The target is serine--tRNA ligase from a Crocinitomicaceae bacterium.

Target sequence: MITLNDLTTEELQYVRSKWASEITEIDKEKARKQERLEARLESQGDDAAAKATLQADITHAESVRGVLVANNADAALIAAQDAVIAELQSELDAFGLSSSYVSPTDAILQQMGLDELAFASQKRADRIVEIDAI

Starting minibinder sequence: MSEKKKERRKKVLKATKEELNGLFEEFKKAKASGDKKLMKKLLREINSTYQDGQTILEALEEEEDD

Structure prediction before any mutation:
């Protein structure tokens, strides 16, 4: 069994300093990864709300078109409504091409990476507690 | 490097190898039982144990006096 009690004061200071520095770098990387994941999830939520608004607008525009057709409206009015629907559909399609998506599987993998960093940081913190108890 | 320091390095290497061997045996058991969560945990502990040993060896390391 490796024991820290066999180290001199100078050797203990060396390993303590190295582990403290590594904790700092690990915690920095973890914070960076967490911030990136949170930003992606926020953007995904904003995109989903905008897409839902567009879908509602399209549904409304189709309903209006249905009323126009049922009342034998002039062909120019129906064509104008078709142009409105086409524009809204184009806007919705652009979301599909440009949106950033975090799948449930991707979210799990990102969280596993964060948990590995948390383990690495805590392990080193526990070693520092051992040193300080000597 | 003094003879005392060489002996301390050998002690750290021996202790690290013994701990790693124990973790590898636990990993073999986890693999035989199909416990993938435990297998992953043990791989983390193996890597951490190896790194701890290397860090302690660095503390013991000096330029060799020829």

All structures and binding effects described here are computational predictions, not measurements.

## Mutant 1

A15Y/E58L was predicted to be damaging, and the starting binder remained the working design. Binder A15 had rested against target M1 and I2, while E58 hydrogen-bonded to target Y14 and formed a salt bridge with K18. Tyrosine adds bulk and leucine removes charge, but the mutant could not be placed reliably, leaving the cause uncertain.

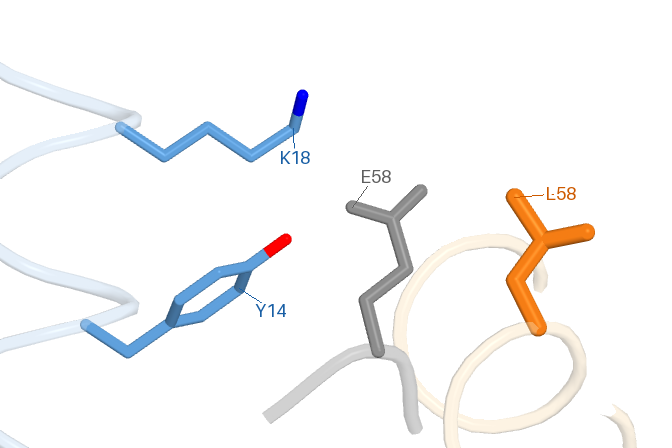
E58L overlaid on the earlier pose near target Y14 and K18, with the old side chain gray, the new one orange and target residues blue. In every panel, a dashed line is a polar contact in that particular model; the description keeps to bonds found in a majority of the models.

## Mutant 2

Predicted affinity increased with D52E, which became the working design. The aspartate had formed salt bridges with target K123 and R127. Glutamate kept only the bridge to R127, but also lay against that residue and target W19. Its extra methylene probably let it cover more surface while preserving a favorable charge pair.

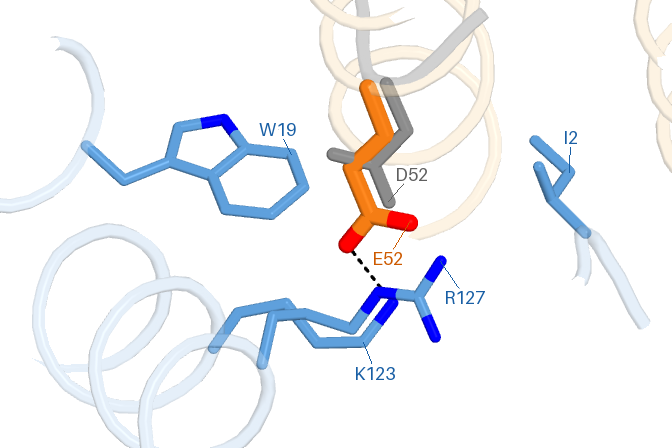
D52E with target I2, W19, K123 and R127.

## Mutant 3

R44W/E63S was far superior by the score and was carried forward. In binder helix 2, tryptophan kept the arginine's contacts with target E116 and F119 and added D115, plausibly because a broad ring covers this helical surface well. In the binder's terminal loop, serine hydrogen-bonded to target E11, where glutamate had made no lasting contact. Either substitution could account for the gain.

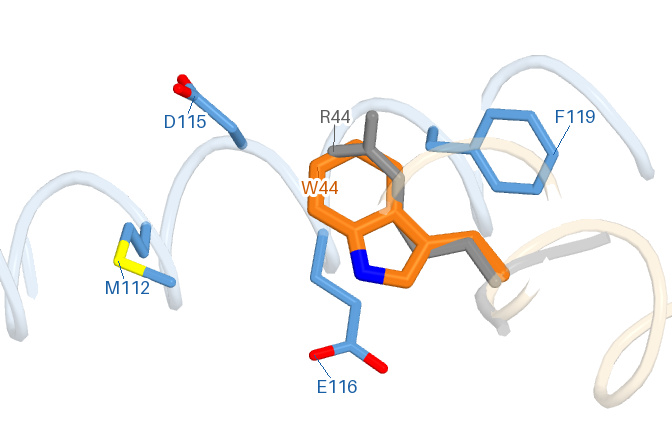
R44W with target M112, D115, E116 and F119.

## Mutant 4

With W44A/E58L, predicted affinity decreased sharply, and the working design stood. Alanine touched target F119 but lost D115 and E116. Leucine stayed against target Y14 without the hydrogen bond or the K18 salt bridge. Losing the large ring is a plausible cause, although the substitutions were not separated.

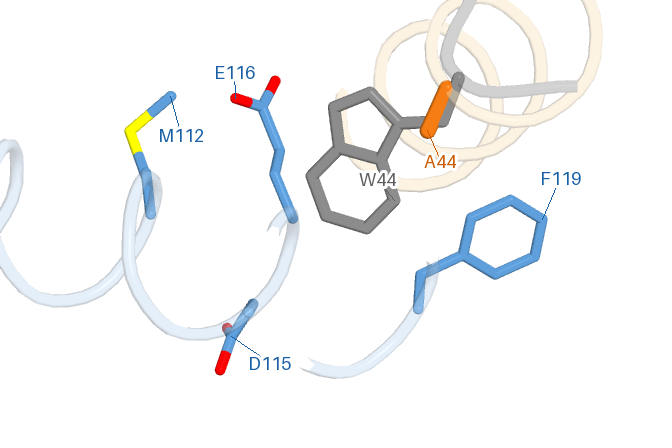
W44A with target M112, D115, E116 and F119.

## Mutant 5

R8N/E52D was inferior by the score and was dropped. Binder R8 had formed a salt bridge with target E11 and a hydrogen bond to the D6 backbone, whereas asparagine only grazed D6. Aspartate kept the bridge to target R127 and touched I2, but lost M1 and W19. Both side chains may have been too short.

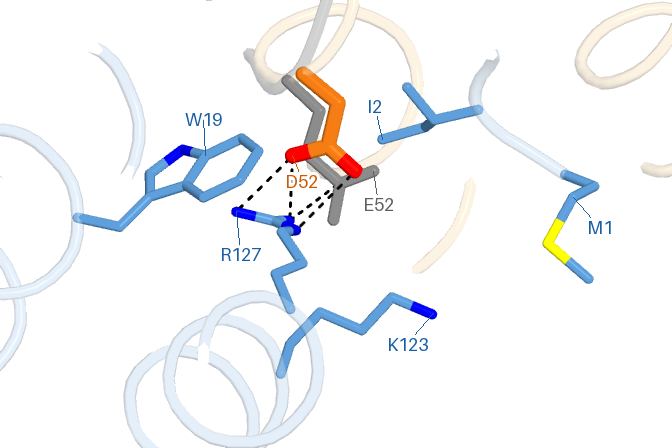
E52D with target M1, I2, W19, K123 and R127.

## Mutant 6

R8Y/T55Y was predicted to be severely damaging and was not kept. Binder T55 had nestled against target V15, K18 and W19, where a tyrosine might not fit, and R8Y removed the charge that paired with target E11. No reliable placement emerged to test either explanation.

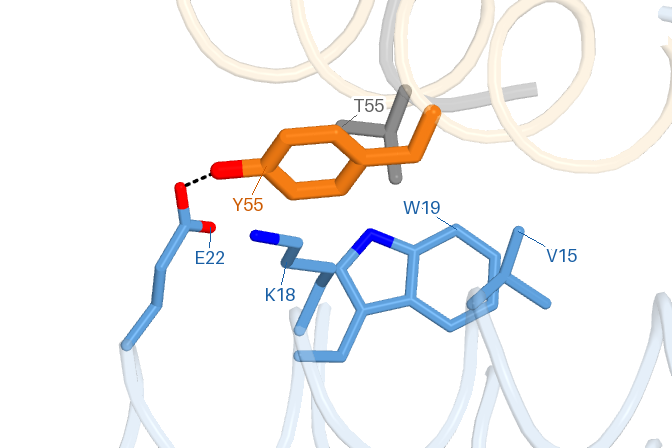
T55Y with target V15, K18, W19 and E22.

## Mutant 7

S48H/L60I was predicted to be advantageous and became the working design. Histidine lay against target K123, as serine had. Isoleucine kept the leucine's contact with target E11 and added L7, a suitable nonpolar partner. Elsewhere, binder I56 reached target W19, while R8 lost its hydrogen bond to the target D6 backbone. Better nonpolar packing may explain the gain, but neither substitution was tested alone.

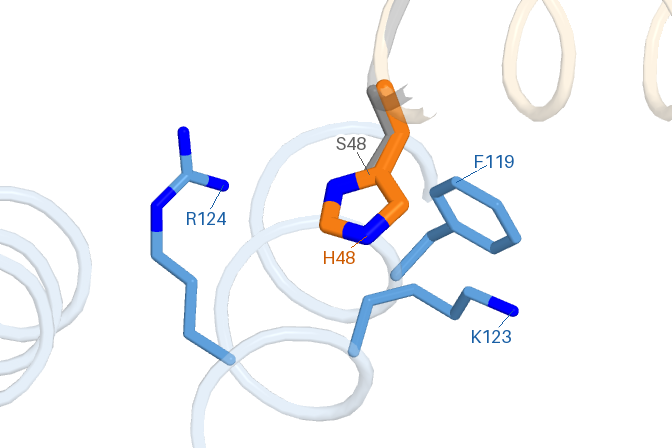
S48H with target F119, K123 and R124.

## Mutant 8

The score was essentially unchanged by K10A/M39E, so the working design stayed. Neither binder position, one in each helix, made a lasting target contact before or after, which probably explains the tolerance.

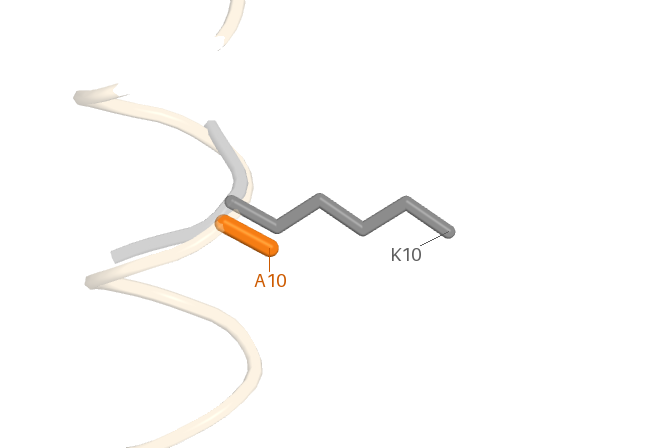
K10A, with no target residue close enough to be drawn.

## Mutant 9

Predicted affinity decreased with A15K/E52Y, and the pair was discarded. Lysine kept the alanine's contact with target I2. Tyrosine retained target W19 and R127, reached I2 and L4, and hydrogen-bonded to the I2 backbone, but gave up the R127 salt bridge. The bridge from binder K11 to target D6 also disappeared. The added contacts may not have repaid the lost charge pairs.

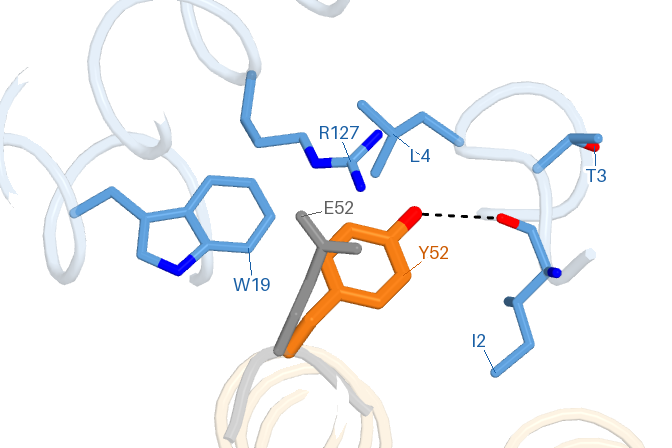
E52Y with target I2, T3, L4, W19 and R127.

## Mutant 10

R8H/W44Y proved far inferior by the score and was rejected. Histidine replaced the salt bridge to target E11 with a hydrogen bond. Tyrosine preserved the contacts with target D115, E116 and F119 and hydrogen-bonded to the M112 backbone. Binder K11, I56 and I60 also lost contacts, suggesting a wider shift that cannot be assigned to either substitution.

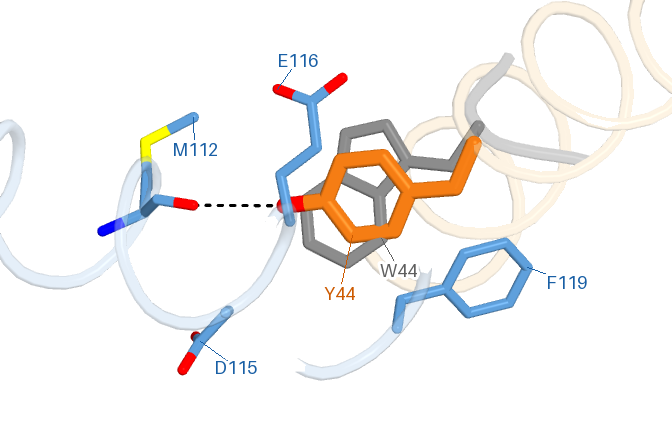
W44Y with target M112, D115, E116 and F119.

## Mutant 11

A15I alone was predicted to be severely damaging, leaving the working design in place. Alanine had sat against target I2, and the mutant had no dependable bound arrangement. As with the earlier tyrosine, there may be too little room for a bulky side chain, whereas flexible lysine could perhaps bend away.

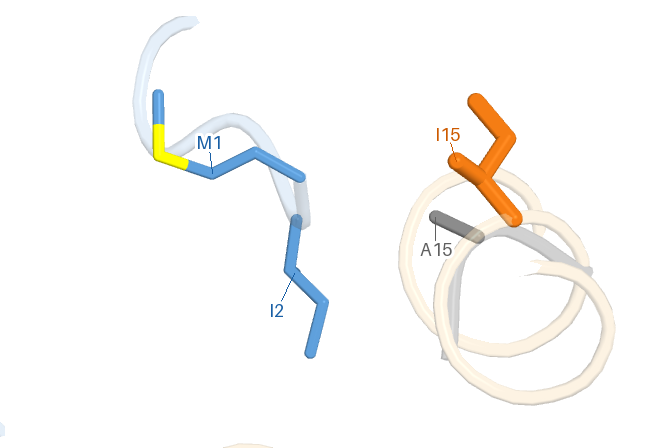
A15I overlaid on the earlier pose near target M1 and I2.

## Mutant 12

T49L/S63R lowered predicted affinity and was set aside. Binder T49 had only brushed target I2, and leucine met M1 instead. Arginine stayed against target E10 and E11, but lost the serine's hydrogen bond and formed no salt bridge. The backbone hydrogen bond from binder E64 to target E10 also vanished. A complementary charge may help little if the loop cannot position it.

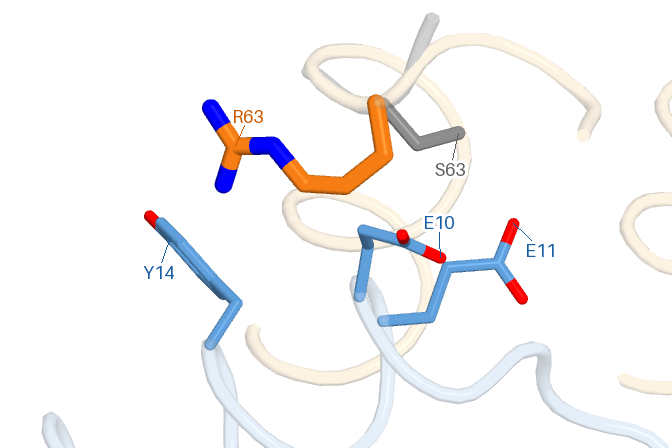
S63R with target E10, E11 and Y14.

## Mutant 13

On its own, K10A was predicted to be tolerated, with no clear gain to carry forward. Neither lysine nor alanine at this helix 1 position engaged the target steadily, consistent with mutant 8.

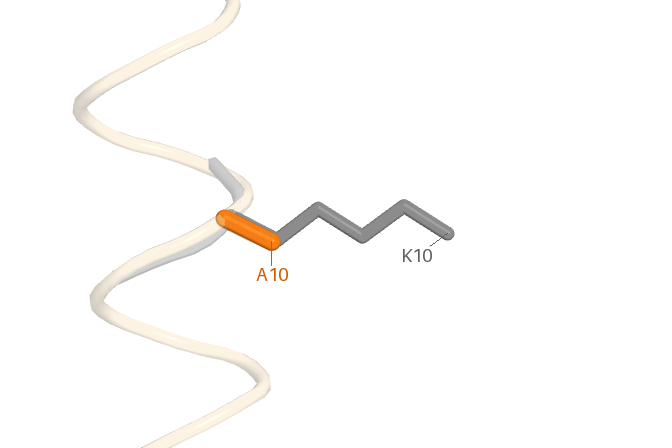
K10A, with no target residue near enough to appear.

## Mutant 14

E62F/E64V left predicted affinity about level and was not adopted. Phenylalanine lay against target Y14, as glutamate had. Valine removed a like-charge pairing with target E10 and kept the hydrogen bond to it, which uses the binder's backbone. Any benefit may have been offset by the lost salt bridge between binder K11 and target D6.

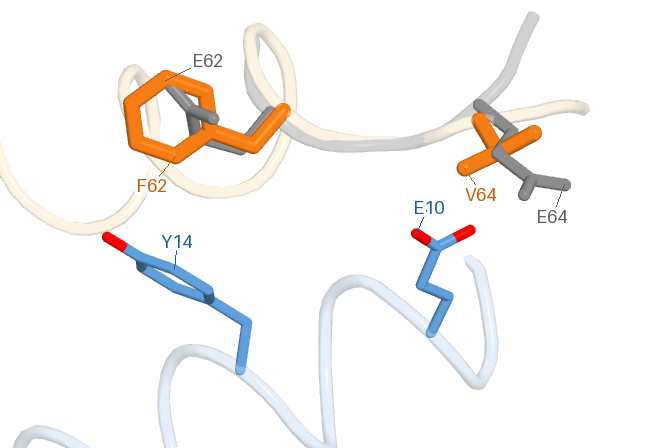
E62F/E64V with target E10 and Y14.

## Mutant 15

E58N/E64M scored much like the working design, which was retained. Asparagine still touched target Y14 but lost the hydrogen bond to it and the K18 salt bridge. Methionine kept the backbone hydrogen bond to target E10 and removed a negative charge beside it, though binder D65 then approached E10, perhaps restoring the repulsion.

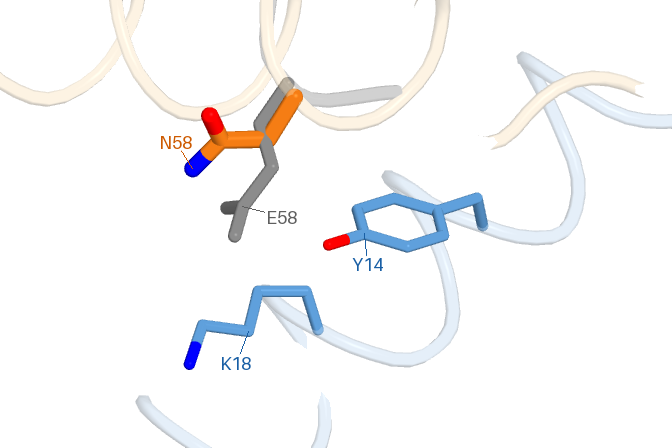
E58N with target Y14 and K18.

## Mutant 16

E58F was predicted to be tolerated and did not displace the working design. Phenylalanine kept contact with target Y14 while giving up the hydrogen bond and the K18 salt bridge. Those polar interactions therefore seem dispensable, which points toward A15Y and W44A as the likelier causes in mutants 1 and 4, although E58L was never tested alone.

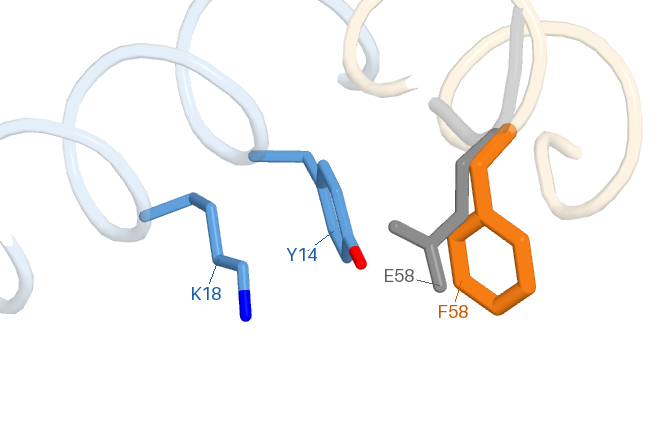
E58F with target Y14 and K18.

## Mutant 17

Predicted affinity fell steeply with E19V/A59H, so neither substitution was kept. Valine touched target M1 but could not reproduce the hydrogen bond from binder E19 to the target I2 backbone. Histidine remained against target E11 and Y14, while binder T55 lost target V15 and W19, and I56 lost W19. The larger side chain at 59 may have levered helix 2 away.

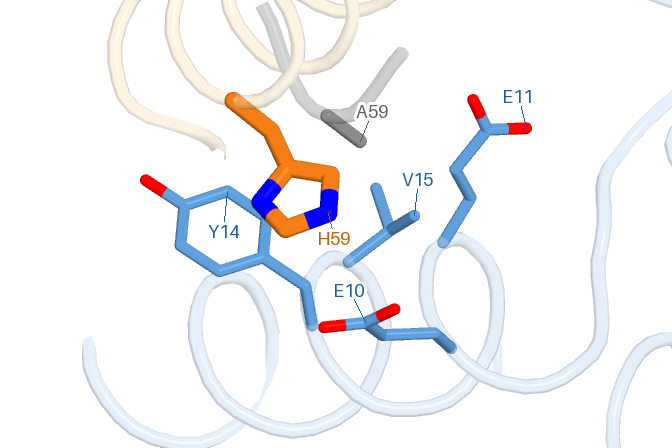
A59H with target E10, E11, Y14 and V15.

## Mutant 18

K5T/R8I was far inferior by the score, and the working design was unchanged. Binder position 5 had no lasting target contact in either form. Isoleucine lost the salt bridge to target E11 and only skimmed D6 and L7, while binder I60 and S63 also lost interactions with E11. Arginine may help organize this region, since every mutant that replaced it scored lower, though each carried another substitution.

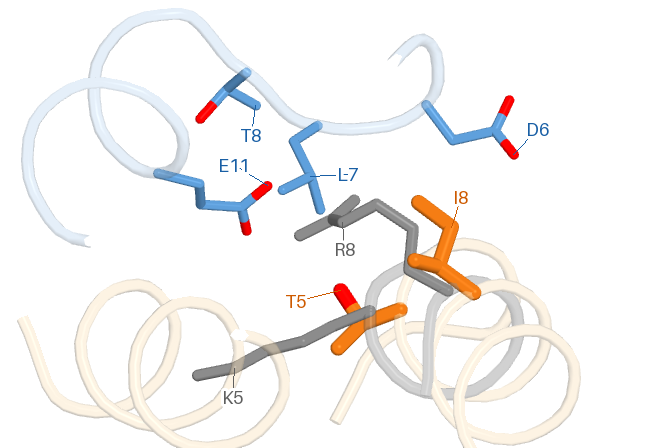
K5T/R8I with target D6, L7, T8 and E11.

## The final design and its interface

The best design was mutant 7, carrying R44W/S48H/E52 in place of the starting R44, S48 and D52, together with L60I/E63S. It was far superior to the start by the score, and its interface was predicted with confidence.

Final sequence: MSEKKKERRKKVLKATKEELNGLFEEFKKAKASGDKKLMKKLLWEINHTYQEGQTILEAIEESEDD

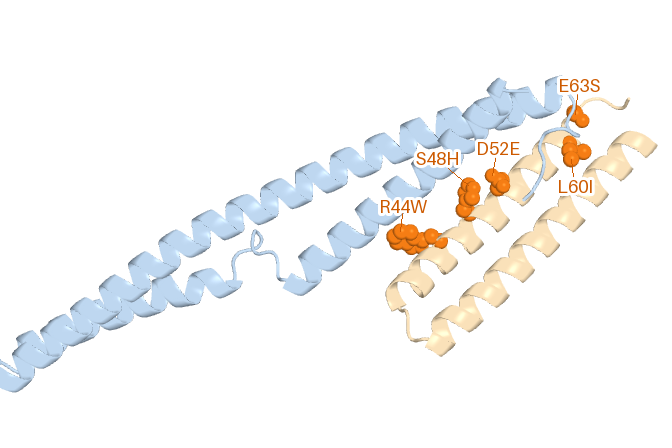
The final complex, with the target pale blue, the binder pale orange and side chains that differ from the start as orange spheres.

Along binder helix 2, the predictions favor a large aromatic residue, tryptophan, at 44 against target D115, E116 and F119, and glutamate at 52, which both pairs with target R127 and reaches W19. They favor compact T55 and A59 against the target helix spanning E11 to W19, with nonpolar I56 and I60 meeting target L7. H48 beside target K123 and the hydrogen bond from S63 to target E11 also belong to the best arrangement.

In binder helix 1, the predictions favor positive R8 and K11 opposite target E11 and D6, with small A15 and hydrogen-bonding E19 beside target I2. Binder positions 10, 39, 58, 62 and 64 appear more permissive.

The changes to avoid appear to be added bulk at binder 15, 55 or 59, a small residue at 44, replacement of R8 or E52, and arginine at 63. The evidence is firmest at 15 and 52, where single substitutions changed the predicted outcome; the other cautions are inferred from pairs.